Target, a MobA/MobL family protein from Pseudomonadota (possibly a single domain of it): MAIYHLTAKTGSRNGGQSAKAKADYIQREGRYSRDRDEVLHTQSGHLPKWAERPADYWDVADLYERANGRLFKEVEFALPVELTLDQQRELVDEFARHLTEGERLPYTLAIHAGDGENPHCHLMISERKNDGIERPADQWFKRYNAKQPERGGAQKSESLKPKA

Starting binder, a nanobody (VHH): EVQLVESGGGVVQPGGSLRLSCAASGFQMRSELVEWVRQAPGKGPEWVSSIGKSVDIILYADSVKGRFTISRDNSKNTLYLQMNSLRPEDTALYYCARGFYVILGDFEGNWDYSSQGTLVTVSS

Predicted complex (target, then binder):
Amino acid sequence: MAIYHLTAKTGSRNGGQSAKAKADYIQREGRYSRDRDEVLHTQSGHLPKWAERPADYWDVADLYERANGRLFKEVEFALPVELTLDQQRELVDEFARHLTEGERLPYTLAIHAGDGENPHCHLMISERKNDGIERPADQWFKRYNAKQPERGGAQKSESLKPKA
Amino acid sequence: EVQLVESGGGVVQPGGSLRLSCAASGFQMRSELVEWVRQAPGKGPEWVSSIGKSVDIILYADSVKGRFTISRDNSKNTLYLQMNSLRPEDTALYYCARGFYVILGDFEGNWDYSSQGTLVTVSS
């Protein structure tokens, strides 16, 4: 059974990571668009209105999160081979909604075919809550203002921390 | 407040059968993947079976395939586990959970499964 081979990582600028590069990689876009045979499905959700494409969100994250700040959580897990692709899409949709729906965390995911093994889901999750307040892109990643939320950035989530 | 209440456990001989129930309140089972999880004495939680929002998504651990059947009655907001051909190694505390509990059990803050479970003992 493949669903329990989950790994979770934090992407950060201090680790030399780019949110845009990671999103392009899992979606096989940008410099990775020629890697055509692995992507079975892509999906994003809870994006702010200024992010017309998923890449717009992750570009802005790279620009405006501070150098030592967390950029994203990445969750990667194998999918059951007994499921059809349609069932795998439904399962990853349920999984992504389970993780992100409560705080409306922006996310991007992809299903990859795997190299002769089970298909895998790669899920990138923003730690910035989409609380429904319209903020421009250059404000979204600023510090949250608890007294006047509309003047600060989107609040960071603590919902995906590993257990102590 | 989310609550999950399990019932139907007991003592049974090897080869016997039991049917477990899990009554849910505070959320709609039809809107989530729901699961059975078991914990044997001195061991960590073990995923047993899942049933997705779509009735087409039904999954079992290899150790229970062919013996256990998960089902759900959305009108009663209740999850079931029919356990047949029970073995001593099936002895455990069984509890139900909102989706992805074992796969996400190492993370804080994204699930709520505070329940007592129902004890299944398979012994001569």

The site combined a helical stretch of the target, from Asp86 to Leu99, with neighbouring strands and loops near both ends of the chain. The helical stretch carried acidic residues such as Glu90, Asp93 and Glu94 beside the hydrophobic Leu91, Phe95 and Leu99. In the starting design, binder residues 53, 56 and 57 lay against this stretch, while the long CDR3 loop reached across hydrophobic surface to the target's C-terminal tail. Numbering is sequential along each chain and follows no antibody scheme.

All structures and binding outcomes here were predicted by computation, and none was measured in an experiment. Each mutant was made from and compared with the reference, meaning the best design up to that point.

## Mutant 1: position 53

The first mutant had arginine in place of Lys53, which had rested on target Glu94, made a backbone hydrogen bond with it and sat near the like charge of target Arg97. Where this mutation was made, the binder's predicted affinity climbed, and the mutant became the reference. Arg53 kept those contacts and added salt bridges to target Asp93 and Glu94. Its broad guanidinium group probably spanned the adjacent acids better than lysine's amine could.

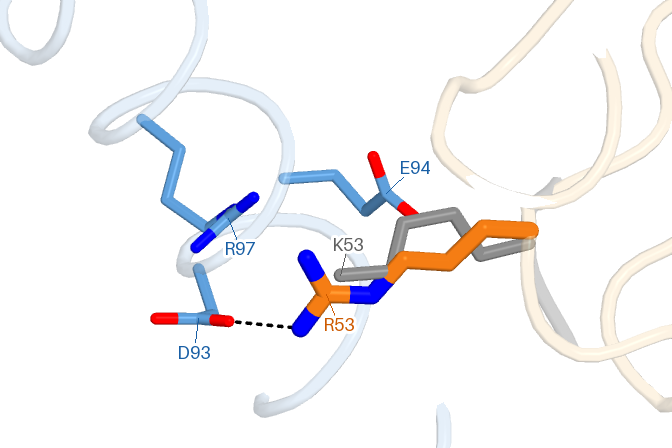
Arginine (orange) in place of binder Lys53 (gray), with target Asp93, Glu94 and Arg97 in blue. The close-ups each come from a single predicted structure, whose polar contacts are dashed; the text follows the consensus of the predictions, so the two can differ.

## Mutant 2: positions 104 and 107

Lysine in place of Leu104 came with tyrosine in place of Phe107. The leucine had touched target Leu6, Phe95 and Leu99, and the phenylalanine target Leu6, Ala8, Leu160 and Pro162. As far as predicted binding went, the pair was severely detrimental. The binder could no longer be placed reliably. A charge and a hydroxyl plausibly suited this greasy surface poorly, though their effects could not be separated.

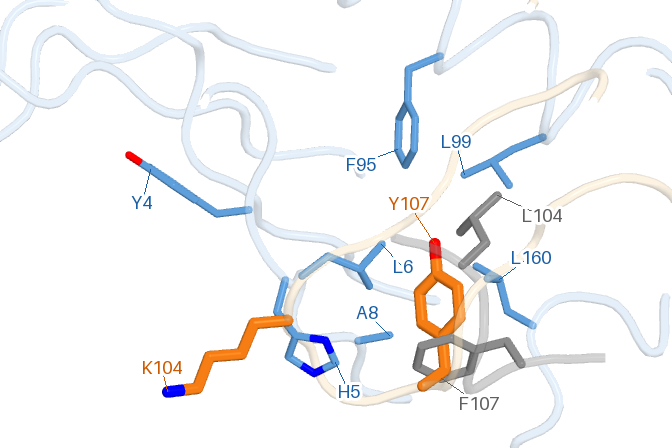
Lysine and tyrosine in place of binder Leu104 and Phe107, overlaid on the earlier pose beside target Leu6, Ala8, Phe95, Leu99 and Leu160.

## Mutant 3: position 108

Glycine went in place of Glu108, which had shared a backbone-to-backbone hydrogen bond with target Lys161 and leaned on target Lys163. I'd call this a predicted loser for binding the target. Gly108 only grazed Lys161, and the binder also lost Arg53's salt bridge to target Glu94 and some CDR3 packing on target Phe77 and Leu6. Removing the side chain may have loosened the whole loop.

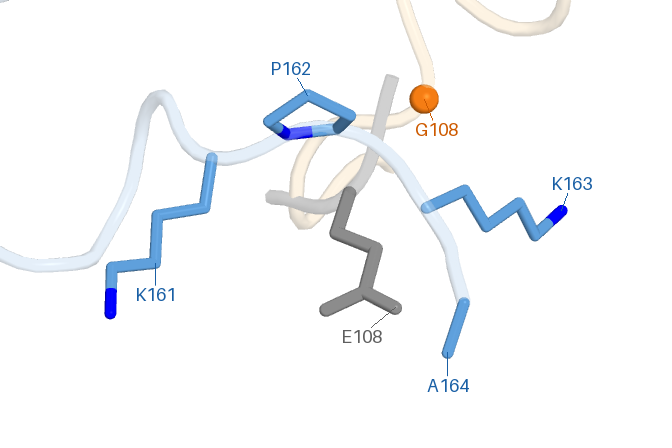
Glycine in place of binder Glu108, with target Lys161, Pro162, Lys163 and Ala164.

## Mutant 4: positions 54 and 56

This mutant had isoleucine in place of Ser54 and glycine in place of Asp56. The serine had brushed target Glu90 and Glu94, while the aspartate had made a backbone hydrogen bond to target Gln87 and lain near Glu90. With both mutations made, predicted affinity fell steeply, and no dependable pose emerged. Crowding at 54 or extra flexibility at 56 could have been responsible.

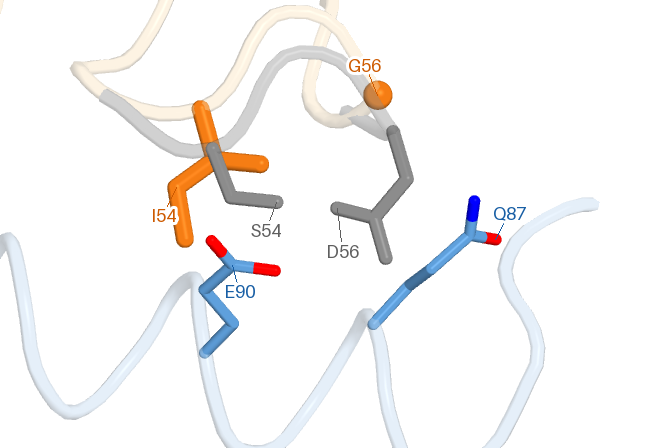
Isoleucine and glycine in place of binder Ser54 and Asp56, with target Gln87 and Glu90.

## Mutant 5: position 103

Proline was put in place of Ile103, which had nestled among target Ile3, Tyr4, His5, Leu6 and Phe77. For modelled binding, the mutation was highly detrimental. It left the binder's placement uncertain. Proline has less reach and restricts the backbone, so it probably could not fill the same hydrophobic space.

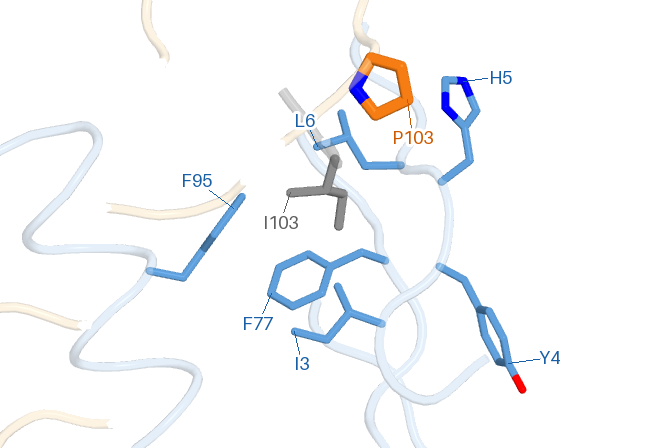
Proline in place of binder Ile103, overlaid on the earlier pose beside target Ile3 to Leu6, Phe77 and Phe95.

## Mutant 6: position 111

Here phenylalanine stood in place of Trp111, whose rings had lain against target His98, Leu99 and Leu160. I'd call it a heavy loser for predicted binding. Phe111 made no lasting contact with the target, presumably because its smaller ring fell short. That loss alone may not account for so large a drop.

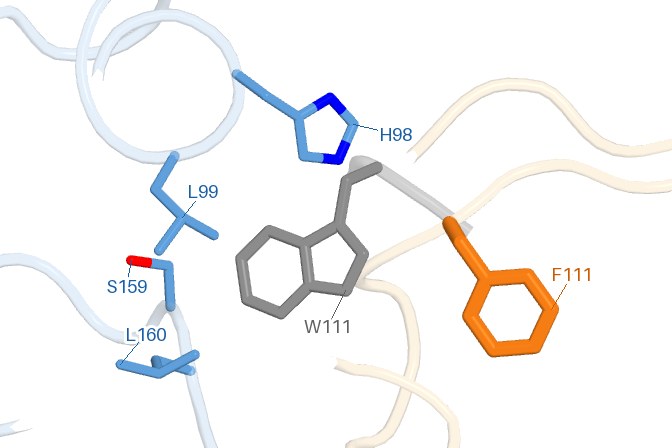
Phenylalanine in place of binder Trp111, with target His98, Leu99, Ser159 and Leu160.

## Mutant 7: position 52

Threonine went in place of Gly52, which had only just reached target Glu94. Where this mutation was made, computed affinity dropped sharply. Thr52 pressed on Glu94, but the pose shifted, breaking binder Lys65's salt bridge to target Glu82 and binder Ile103's contact with target Phe77. There seemed to be too little room for a branched side chain.

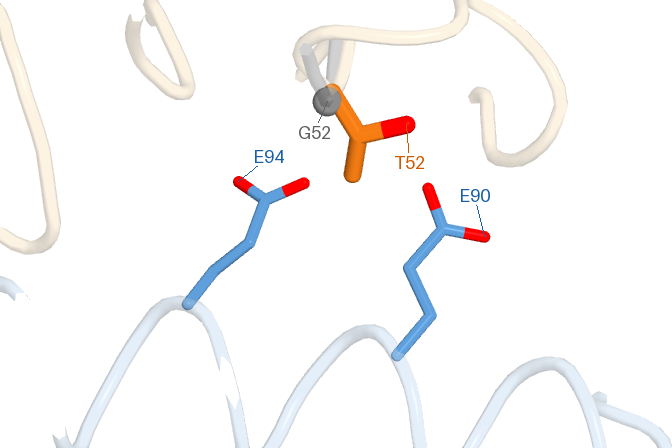
Threonine in place of binder Gly52, with target Glu90 and Glu94.

## Mutant 8: position 57

This mutant carried alanine in place of Ile57, which had packed against target Gln87, Glu90 and Leu91. As far as binding the target went, the mutation was predicted to be strongly detrimental. No convincing bound arrangement was found. A lone methyl group was probably too small to brace the binder against the helix.

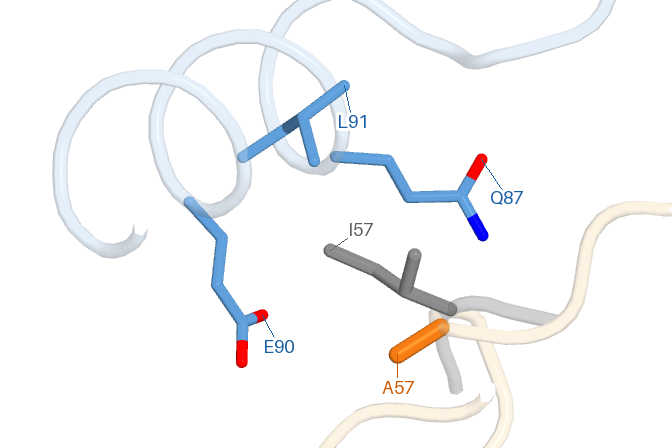
Alanine in place of binder Ile57, overlaid on the earlier pose beside target Gln87, Glu90 and Leu91.

## Mutant 9: positions 56 and 111

Leucine in place of Asp56 was paired with aspartate in place of Trp111. Asp56 had made its backbone bond to target Gln87 near the like charge of target Glu90, and Trp111 had covered target His98, Leu99 and Leu160. I'd call the pair a predicted winner, and both mutations entered the reference.

Leu56 kept the backbone bond and packed along target Asp86, Gln87 and Glu90, while Asp111 had no stable contact. Binder Ser31 gained a backbone hydrogen bond to target Arg97, and binder Leu33 and Trp47 gained packing on target Glu94 and Met1, respectively. Binder Leu59 left target Pro80, Glu82 and Leu83. Trading charge repulsion for packing at 56 was a plausible benefit, but neither mutation was tested alone. The contacts did not explain why losing Trp111 was tolerated here and not in mutant 6.

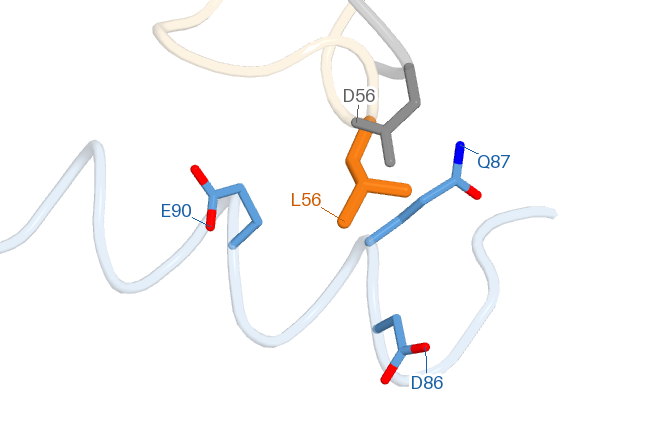
Leucine in place of binder Asp56, with target Asp86, Gln87 and Glu90.

## Mutant 10: position 103

Leucine went in place of Ile103, which in this reference touched target Ile3, Tyr4 and Leu6. With this mutation, predicted affinity rose, and the mutant became the reference. Leu103 held those contacts and also reached target Phe77 and Phe95, although binder Phe100 came off target Ile3. Branching farther from the backbone apparently fitted this hydrophobic patch better.

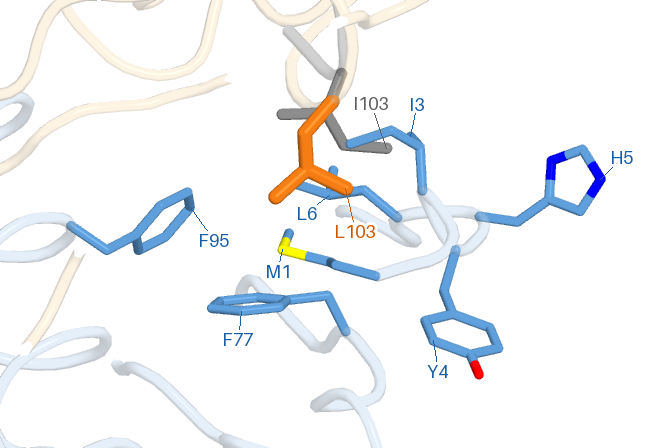
Leucine in place of binder Ile103, with target Ile3, Tyr4, Leu6, Phe77 and Phe95.

## Mutant 11: position 107

Tryptophan was tried in place of Phe107, which had sat against target Ala8, Val75, Leu99 and Leu160. For predicted binding, it was detrimental. Trp107 kept those neighbours and added target Leu6, and binder Asp106 and Glu108 gained backbone hydrogen bonds to the target's tail. However, Glu108 lost its salt bridge to target Lys73 and its packing on target Leu160. The larger ring may have pushed the loop into a less favourable arrangement.

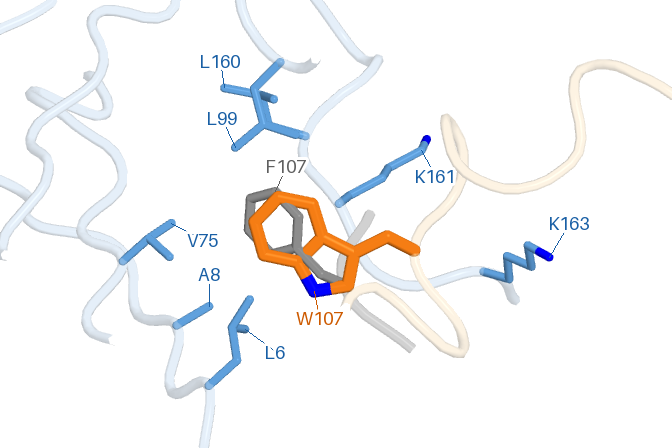
Tryptophan in place of binder Phe107, with target Leu6, Ala8, Val75, Leu99 and Leu160.

## Mutant 12: position 52

Threonine in place of Gly52 was tested in the updated reference, where the glycine still only skimmed target Glu94. I'd call it a loser for predicted binding by a wide margin. Thr52 packed against Glu94 and binder Glu108 reached target Lys161, but binder Leu33 and Leu56 lost their packing on target Glu94 and Gln87, respectively. As before, the added bulk seemed to disturb other contacts.

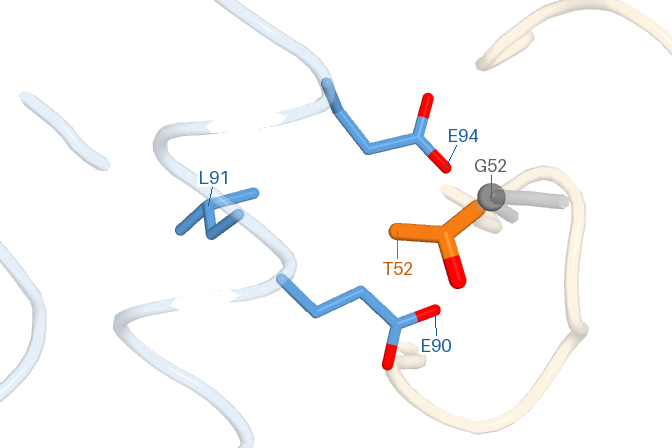
Threonine in place of binder Gly52, with target Glu90, Leu91 and Glu94.

## Mutant 13: positions 33 and 106

Tyrosine in place of Leu33 came with proline in place of Asp106. The leucine had rested on target Glu94, and the aspartate had no persistent partner on the target. Where both mutations were made, modelled affinity plunged. Tyr33 touched target Leu91 and Glu94, and Pro106 made a backbone hydrogen bond to target Lys163. Despite some gains elsewhere, binder Leu103 lost target Phe77 and binder Phe107 lost target Val75. Poorer hydrophobic packing may have mattered, but this mutant could not assign the blame.

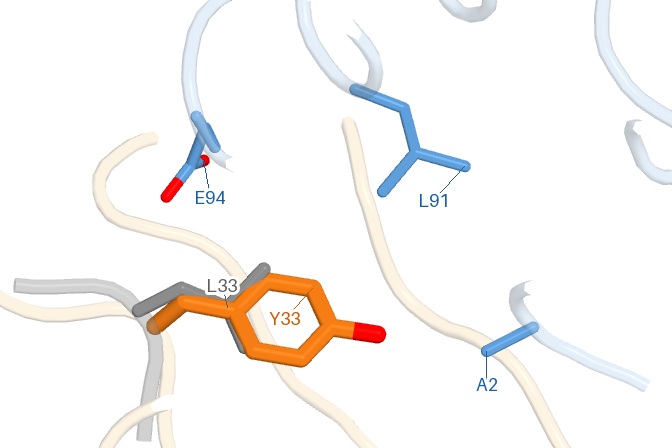
Tyrosine in place of binder Leu33, with target Ala2, Leu91 and Glu94.

## Mutant 14: position 33

Tyrosine in place of Leu33, the residue resting on target Glu94, was then made alone. As far as computed binding went, it was severely detrimental, so the proline was not needed for a large loss. Tyr33 again met target Leu91 and Glu94, and binder Glu108 gained contact with target Lys161. These contacts did not explain the result, though the ring may have been too bulky for the position.

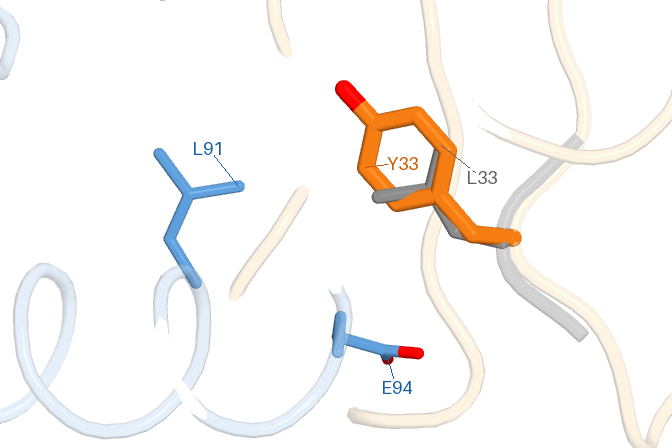
Tyrosine in place of binder Leu33, with target Leu91 and Glu94.

## Mutant 15: position 56

Arginine went in place of Leu56, which had lain along target Asp86, Gln87 and Glu90 with a backbone bond to Gln87. I'd call this neutral for predicted binding, and the reference kept leucine. Arg56 retained the backbone bond and formed salt bridges to Asp86 and Glu90, while binder Leu59 returned to target Pro80, Glu82 and Leu83. Charge pairing and nonpolar packing appeared to serve about equally well here.

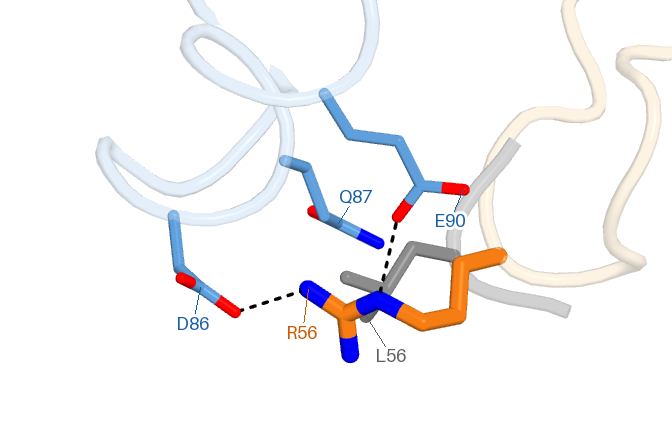
Arginine in place of binder Leu56, with target Asp86, Gln87 and Glu90.

## Mutant 16: positions 102 and 108

This mutant had isoleucine in place of Val102 and glycine in place of Glu108. The valine had no regular target contact, whereas the glutamate had paired with target Lys73 and touched target Leu160. With these mutations, expected affinity slipped. Ile102 likewise found no partner, Gly108 traded the old contacts for a backbone bond to target Lys161, and binder Ser54 and Leu103 lost target Glu90 and Phe77, respectively. Given mutant 3, losing the glutamate was the likelier cause, although it was not isolated here.

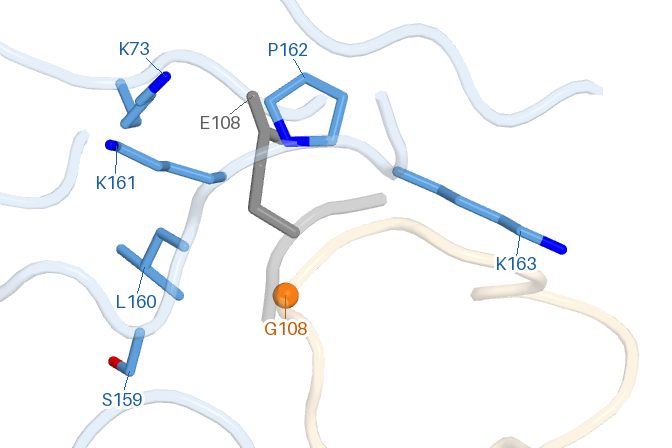
Glycine in place of binder Glu108, with target Lys73 and Ser159 to Lys163.

## Mutant 17: position 33

Arginine was put in place of Leu33, which had leaned on target Glu94. For binding the target, the mutation was predicted to be detrimental. Arg33 packed against target Leu91 and Glu94 and formed a salt bridge with the latter, but binder Leu56 lost its packing on target Gln87 and Glu90. Like tyrosine, arginine may have been too large, with its charge perhaps offsetting part of the cost.

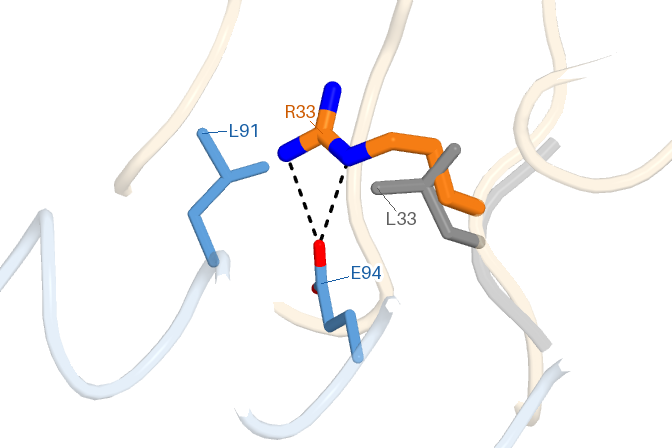
Arginine in place of binder Leu33, with target Leu91 and Glu94.

## Mutant 18: positions 57 and 102

Leucine in place of Ile57 was combined with isoleucine in place of Val102. Ile57 had touched target Gln87, Glu90 and Leu91, and Val102 had made no lasting contact. I'd call the pair a heavy loser for modelled binding. The binder took a different pose, with Leu57 on target Leu91, Glu94 and Phe95 and Ile102 still unengaged. Together with mutant 8, this suggested that isoleucine's shape at 57 helped position the binder, though an effect of Ile102 could not be excluded.

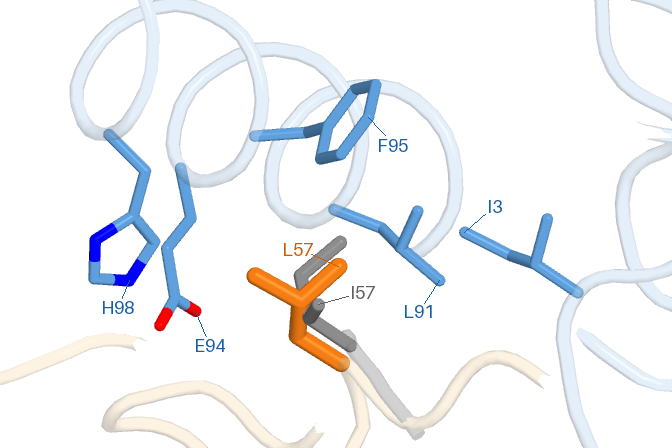
Leucine in place of binder Ile57, with the old binder overlaid on the new pose beside target Ile3, Leu91, Glu94, Phe95 and His98.

## The overall best design

The best design was mutant 10: EVQLVESGGGVVQPGGSLRLSCAASGFQMRSELVEWVRQAPGKGPEWVSSIGRSVLIILYADSVKGRFTISRDNSKNTLYLQMNSLRPEDTALYYCARGFYVLLGDFEGNDDYSSQGTLVTVSS

It carried arginine in place of Lys53, leucine in place of both Asp56 and Ile103, and aspartate in place of Trp111. It was predicted to bind far better than the starting nanobody, and its interface was modelled with confidence.

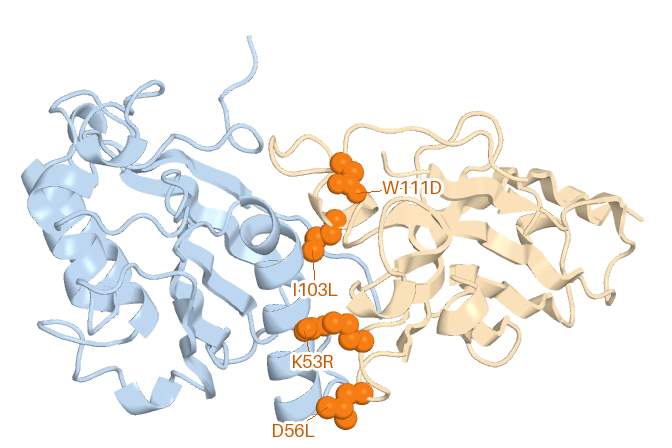
The whole final complex, with the target in pale blue, the binder in pale orange and the side chains that differ from the start as orange spheres.

## What the target wanted from a binder

On the target's hydrophobic surface, the predictions favoured closely fitting nonpolar side chains in CDR3. Binder Phe100 and Leu104 lay around target Phe95, binder Leu103 spanned target Leu6, Phe77 and Phe95, and binder Phe107 covered target Val75, Leu99 and Leu160. Leucine did better than isoleucine at 103, and phenylalanine better than tryptophan at 107. Beside them, binder Glu108, paired with target Lys73, was preferred to glycine.

Along the acidic helix, the predictions favoured arginine at binder position 53 to meet target Asp93 and Glu94, and either leucine or arginine at 56. They also favoured keeping binder Gly52, Leu33 and Ile57, where size and shape seemed to matter most.

The predictions argued against added bulk at binder positions 33 and 52, alanine at 57, proline at 103, phenylalanine at 111, and making 104 and 107 more polar together. A new salt bridge or hydrogen bond often brought no predicted gain when established packing was lost along with it.